# Exploring a minibinder's interface with a PEGA domain-containing protein

The target is a PEGA domain-containing protein from Sphaerotilaceae.

Target sequence, possibly a single domain: MRIAVSPWGNVEVNGTSVGTTPPLNELTLPEGRHQIVIRNADFPPYSATISVAPGQPVNLKHKFGS

Starting minibinder: SNANRAVQAIMGGDANLVKKELAKLSRREAEIVLSALETAHDGMPSPRRKAIMAEKVRLMSEYIKTRDEKIIDKIAELARELQRA

Predicted starting complex, target first:
């Protein structure tokens, strides 16, 4: 899946931190449902549930402060 | 990636992890980190947190130019200070 966060965010997948965007822009996740939490100390956290399936690209974009 | 882990350490305020991760960076990776910090700085709403972040950006630029390990120590302390701010 592709991911973009403005200005920045620490990304958690199912409760496990996988990196910070930027520069993180892509994640490889197994098929199924995943809970994504994005944290930025200056804003409330963002959460979303995504589903990964063959041939179904996922793009997650989030802008804090808007 | 090494750049991803370094930014995560800097934004998370773990001084020991910052030192470890910055020491691993190639020049290209360090430039990626610098760009990420500049983006984070531009979006910070708090003047105090923005000022601390601006100093980390300046120090990161100097580290790219000099590779002086003492600069890493300064960045690590500012990362800890940002967490407290």
């Amino acid at each position: 899946m592709r991911i973009a966060v403005s200005p920045w965010g620490n990304v958690e997948v199912n409760g496990t931190s996988v990196g910070t965007t930027p520069p993180l822009n892509e994640l490889t996740l197994p098929e199924g449902r995943h809970q994504i939490v994005i944290r930025n100390a200056d804003f409330p956290p963002y959460s979303a549930t995504i589903s990964v399936a063959p041939g179904q690209p996922v793009n997650l974009k989030h802008k804090f402060g808007s | 990636s090494n750049a991803n882990r370094a930014v995560q350490a800097i934004m998370g305020g773990d001084a020991n992890l910052v030192k470890k991760e910055l020491a691993k960076l190639s020049r290209r990776e360090a430039e990626i980190v610098l760009s990420a910090l500049e983006t984070a700085h531009d979006g910070m709403p708090s003047p105090r947190r923005k000022a601390i972040m601006a100093e980390k950006v300046r120090l990161m630029s100097e580290y790219i130019k000099t590779r002086d390990e003492k600069i890493i120590d300064k960045i690590a302390e500012l990362a800890r200070e940002l967490q407290r701010a």

Every structure here is computed, and every binding outcome is inferred from those structures rather than measured.

## 1. A40->I + P45->R

Under A40->I + P45->R, predicted affinity moves sharply upward. The starting design cannot be placed reliably on the target, but this mutant can. I40, in helix 3, rests against target W8 and P22, while the loop residue R45 lies against target D42 and F43 and hydrogen bonds to D42 through its backbone.

Isoleucine offers the nonpolar rings more surface than alanine, and arginine supplies a positive charge and the backbone NH that proline lacks. Either substitution could explain the gain, and both carry forward in the current lead.

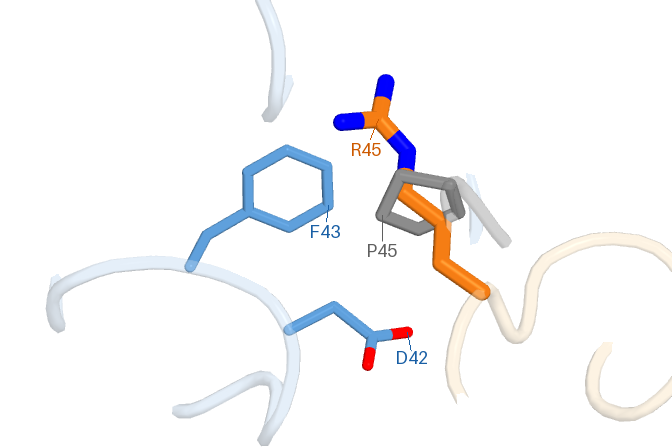
P45->R beside target D42 and F43, with the old side chain gray, the new one orange and target residues blue. Here and below, any dashes link polar atoms that lie close in one sampled model; a bond that most other predictions lack is treated as absent in the text.

## 2. Q8->F + R45->M

Looking at Q8->F + R45->M, the predicted binding verdict is strongly unfavorable. In helix 1, Q8 hydrogen bonds to target S17, including its backbone. Phenylalanine touches target S17 and G19 but cannot form those bonds. M45 keeps arginine's contacts without its charge, and binder M11 loses touch with target T20. The lost polar chemistry plausibly matters.

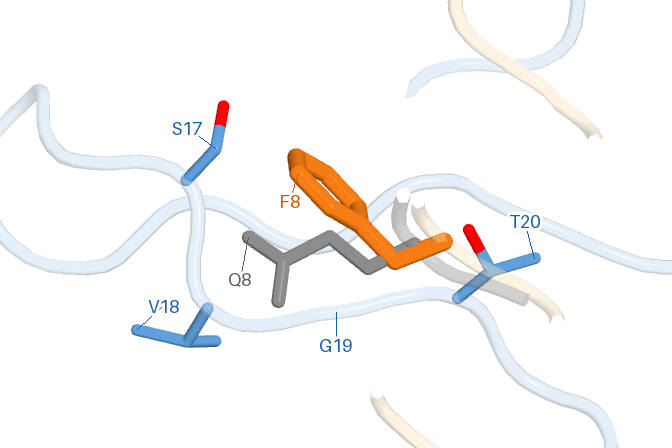
Q8->F beside target S17, V18, G19 and T20.

## 3. V7->A + Q8->R + G43->Q

Following V7->A + Q8->R + G43->Q, the binder is expected to bind much less tightly, and no reliable complex emerges. In the current lead, V7 sits against target T20 and P23, while G43 grazes target P7, W8 and D42. Alanine may leave a gap, and the other two substitutions may crowd the interface.

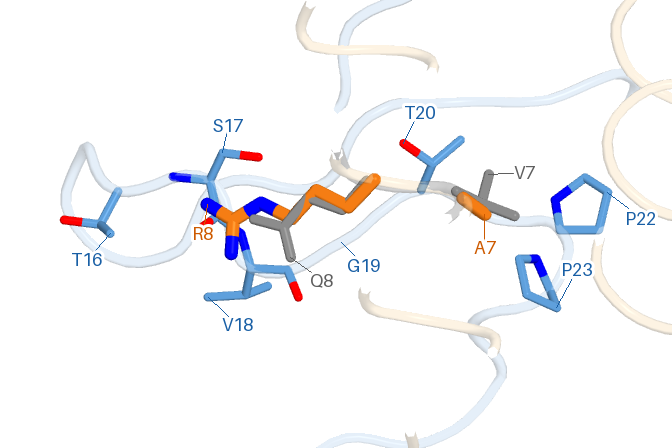
Q8->R and V7->A, overlaid on the earlier pose, near target S17, G19, T20 and P23.

## 4. V7->Y + Q8->L

For V7->Y + Q8->L, the model expects binding to fall steeply and cannot place the binder with confidence. Tyrosine may be too large for valine's spot against target T20 and P23, and leucine's side chain cannot hydrogen bond to target S17.

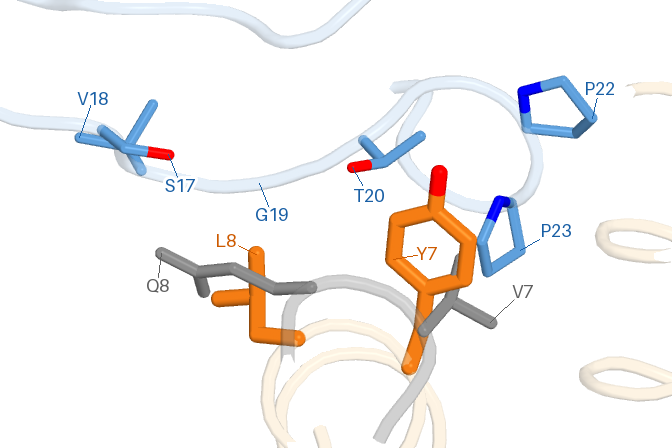
V7->Y and Q8->L, overlaid on the earlier pose, near target S17, G19, T20 and P23.

## 5. I32->M + I40->R + R45->K

The computed binding verdict for I32->M + I40->R + R45->K is much worse, with no dependable binding mode. In the current lead, I32 touches target P23, and I40 covers target W8 and P22. Putting a charge on that nonpolar patch is a likely problem, though the other substitutions may contribute.

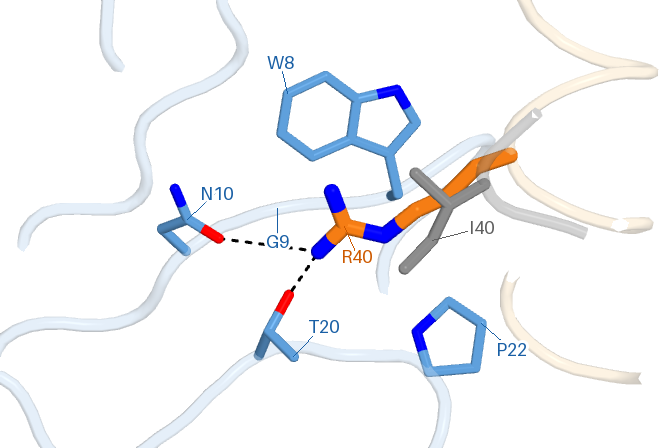
I40->R near target W8, T20 and P22.

## 6. M44->P + R45->Y

Under M44->P + R45->Y, predicted affinity moves far downward, and the binder's position becomes uncertain. Binder M44 only brushes target W8 and D42, but proline could bend the loop that presents residue 45. Tyrosine also removes the positive charge beside target D42.

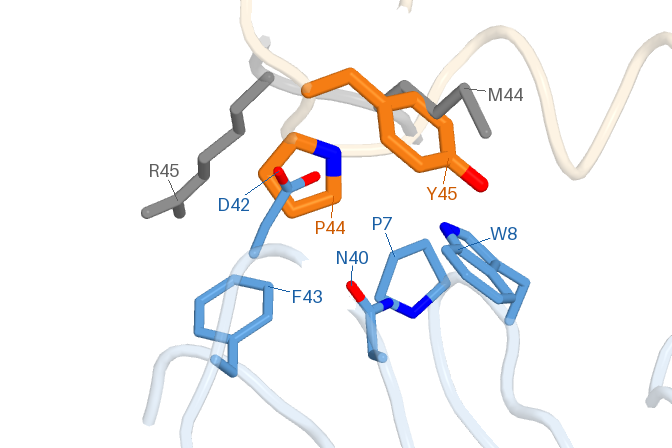
R45->Y and M44->P, overlaid on the earlier pose, near target W8, D42 and F43.

## 7. Q8->L + R45->K

Looking at Q8->L + R45->K, the modelled verdict is strongly unfavorable. L8 still touches target G19 but loses the hydrogen bonds to target S17. K45 retains arginine's contacts and charge, which points toward position 8 as the cause without isolating it.

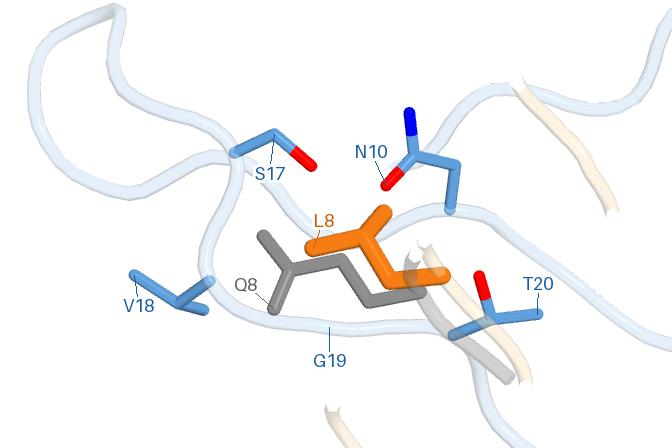
Q8->L beside target S17, V18 and G19.

## 8. V7->P + I40->W + R45->K

Following V7->P + I40->W + R45->K, the binder is predicted to hold the target far less tightly, with no convincing docked arrangement. Proline may distort helix 1 where it meets target T20 and P23, and tryptophan may overfill the space beside target W8 and P22.

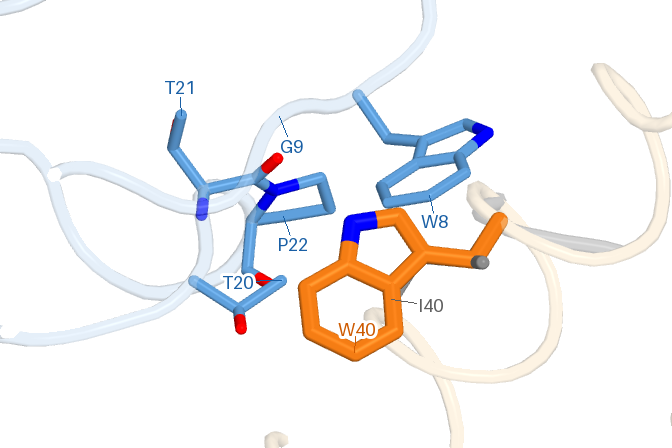
I40->W, overlaid on the earlier pose, near target W8, T20 and P22.

## 9. Q8->L + R45->G

For Q8->L + R45->G, the model expects binding to fall sharply. Mutant 7 also carries L8 and still docks, whereas this one has no reliable placement. The difference suggests that a side chain at binder position 45 helps, perhaps by covering target D42 and F43 or limiting loop flexibility.

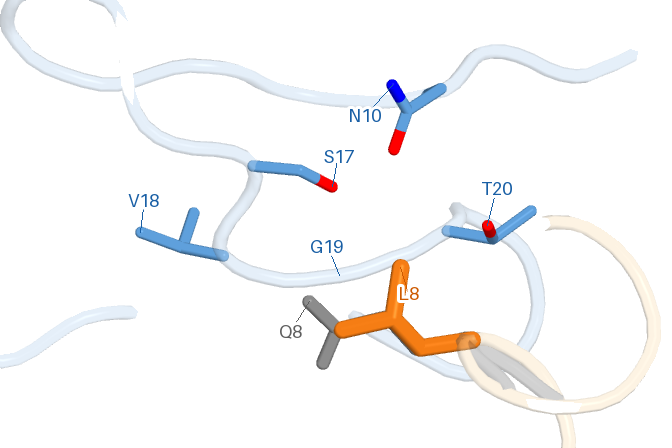
Q8->L, overlaid on the earlier pose, near target S17, V18 and G19.

## 10. I40->M + R45->L

With I40->M + R45->L in the binder, the predicted verdict is much worse. M40 keeps target W8 and P22 and adds T20, while L45 preserves arginine's contacts. Target W8 gains binder M44 as a partner but loses binder M11. These contacts hardly explain so large a drop, though the lost charge or methionine's flexibility might.

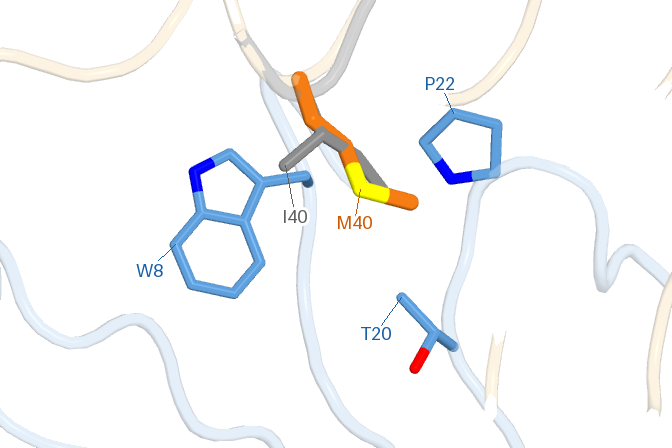
I40->M beside target W8, T20 and P22.

## 11. Q8->H + R80->E

Under Q8->H + R80->E, predicted affinity moves upward. H8 gives up the bond to the backbone of target S17 but still hydrogen bonds to that residue, and it lies along the target strand at S17, V18 and G19. Binder N4 also gains a hydrogen bond to the backbone of target L24.

Position 80, in helix 5, has no lasting target contact before or after, so histidine's flat, polar ring is the likelier contributor, although it is not tested alone. Both substitutions join the current lead.

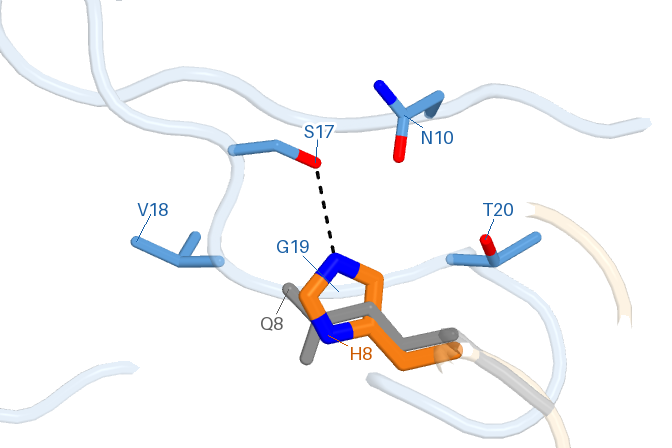
Q8->H beside target S17, V18 and G19.

## 12. M11->S + R45->A

Looking at M11->S + R45->A, the computed verdict is strongly unfavorable, and the complex is no longer well defined. Binder M11 spans target W8 and T20, while R45 covers target D42 and F43. The short replacements probably leave both patches exposed.

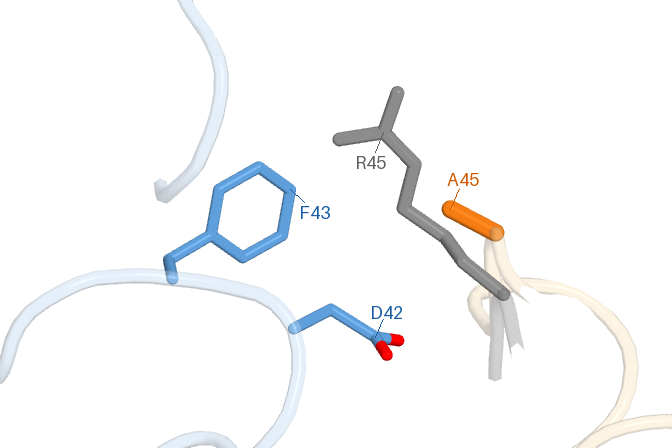
R45->A beside target D42 and F43.

## 13. N4->S + R45->Y + R49->A

Following N4->S + R45->Y + R49->A, the binder is expected to bind far less tightly. S4 trades the hydrogen bond to target L24 for a backbone-to-backbone bond with target T20. Y45 still touches target D42 and F43 but loses its backbone bond, and A49, in helix 4, gives up the salt bridge to target D42 and contact with target A41.

Binder H8 also shifts its packing from target S17 and V18 to N10, and binder M11 leaves target T20. Weaker pairing with D42 and a disturbed helix 1 could both contribute.

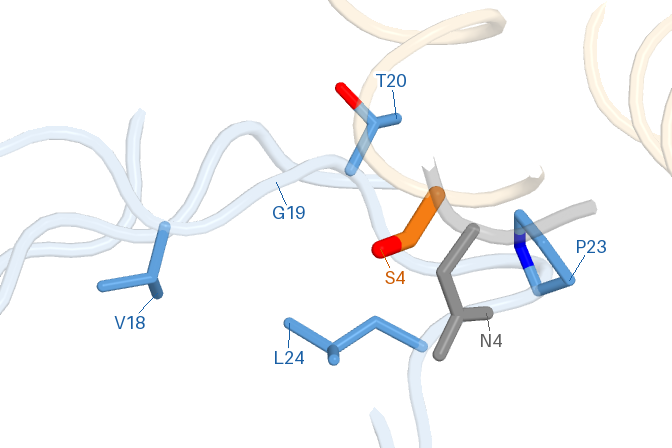
N4->S near target T20, P23 and L24.

## 14. A36->I + G43->K

For A36->I + G43->K, the model expects a large fall in binding and finds no trustworthy placement. Binder A36 nestles against target P22 and P23, and G43 skims the target loops. Larger side chains may push helix 3 away.

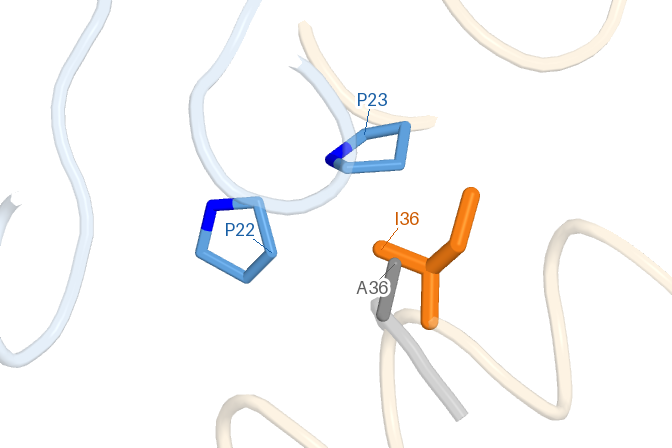
A36->I beside target P22 and P23.

## 15. A3->V + A36->E + I40->L

The modelled binding verdict for A3->V + A36->E + I40->L is much worse, and docking becomes uncertain. Binder A3 only grazes target P23, so a stronger suspect is E36, which would press a charge against target P22 and P23. L40 stays nonpolar but may fit differently from isoleucine.

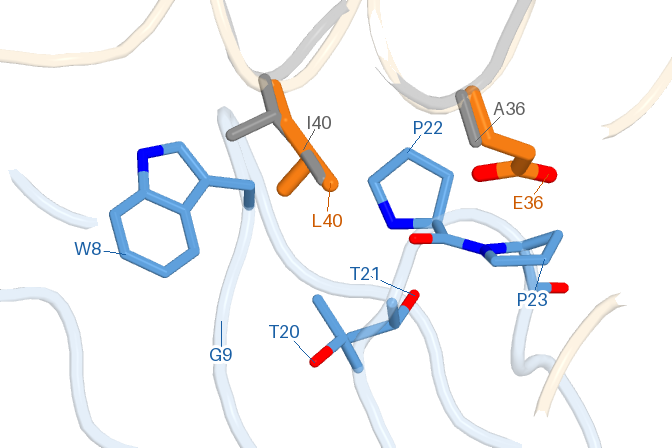
I40->L and A36->E, overlaid on the earlier pose, near target W8, P22 and P23.

## 16. T39->I + M44->E

Under T39->I + M44->E, predicted affinity moves steeply downward, leaving no reliable complex. Binder T39 rests on target P22, where isoleucine may be too bulky. E44 could be repelled by the nearby target D42.

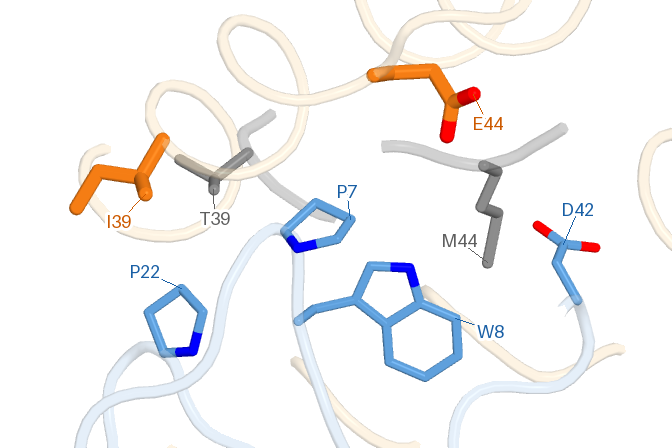
T39->I and M44->E near target P7, W8, P22 and D42.

## 17. K20->R + K56->I + R84->A

Looking at K20->R + K56->I + R84->A, the predicted verdict is favorable. These binder positions, in helices 2, 4 and 5, make no persistent target contact before or after, so contacts do not explain the gain. An effect on the binder's fold or overall charge is possible. All three enter the current lead.

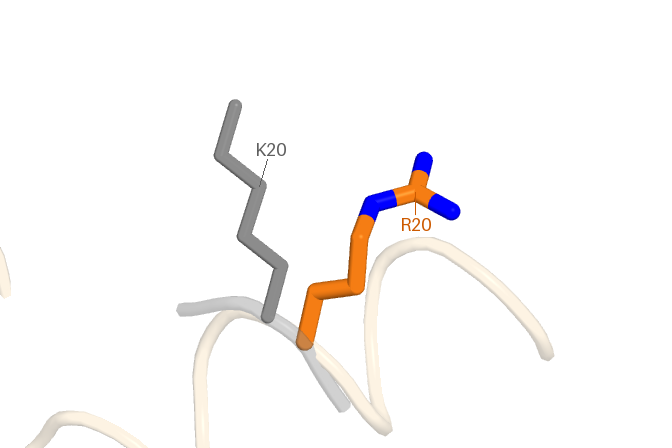
K20->R, with no target residue close enough to draw.

## 18. L59->N + E69->K

Following L59->N + E69->K, the binder is predicted to bind much less tightly. Neither position, in helices 4 and 5, engages the target steadily, yet the interface shifts. Binder N4 moves its hydrogen bond from the backbone of target L24 to that of T20, and H8 bonds to target T20 while losing its packing against S17 and V18. Altered support between the binder's helices might be responsible.

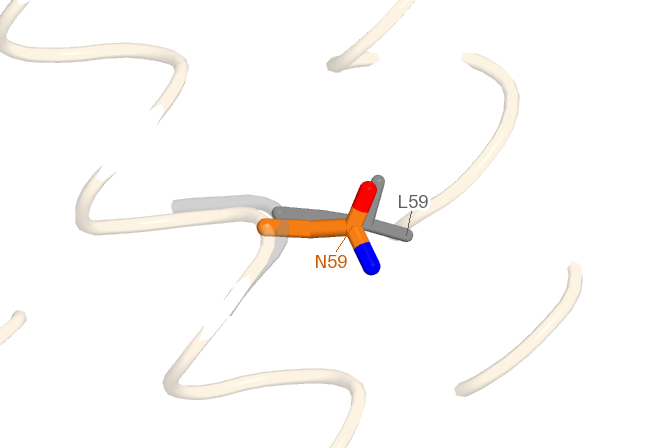
L59->N, with no target residue close enough to draw.

## 19. K50->R + E69->K

For K50->R + E69->K, the model expects binding to fall sharply. Again neither position holds a target contact, and again binder H8 gains a bond to target T20 while losing its fit against S17 and V18. The charge reversal shared with mutant 18 is the natural suspect, but it never appears alone.

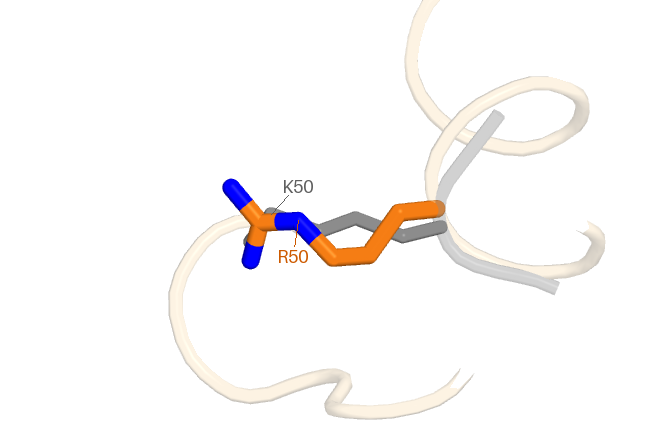
K50->R, with no target residue close enough to draw.

## What the predictions favor

The best design is mutant 17, which carries Q8->H + K20->R + A40->I + P45->R + K56->I + R80->E + R84->A. It has a confidently modelled interface and is predicted to bind far better than the start.

Final sequence: SNANRAVHAIMGGDANLVKRELAKLSRREAEIVLSALETIHDGMRSPRRKAIMAEIVRLMSEYIKTRDEKIIDKIAELAEELQAA

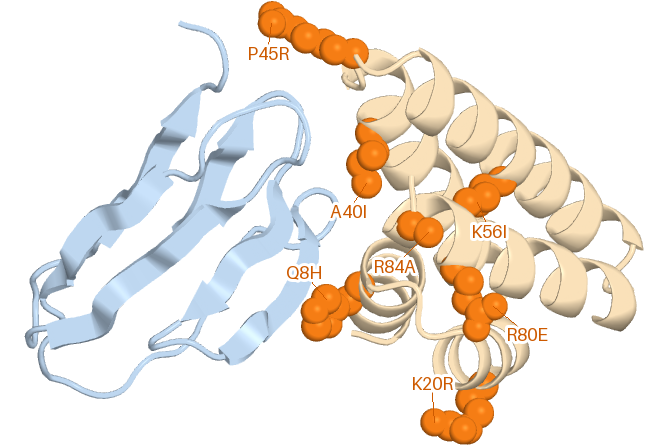
The final complex, with the target pale blue, the binder pale orange and side chains that differ from the start as orange spheres.

Because every mutant combines substitutions, preferences at single positions are inferences. Around target W8, T20, P22 and P23, the predictions favor a snug, mostly nonpolar binder surface: medium-sized V7 and I40, longer M11, small A36 and compact T39. Along target S17 to G19, they favor a residue like binder H8 that can both hydrogen bond and lie against the strand, with polar N4 reaching the backbone of target L24. At target D42 and F43, they favor binder R45 with its long side chain and backbone hydrogen bond, supported by the salt bridge from binder R49 to D42.

In the binder, the predictions argue against charge or extra bulk at positions 36 and 40, purely nonpolar residues at 8, and shortened side chains at 7, 11, 45 or 49. Proline at 7, 44 or 45 and negative charge near target D42 also look risky. Even away from the interface, changes such as reversing the charge of binder E69 deserve caution, since they may alter how helix 1 meets the target.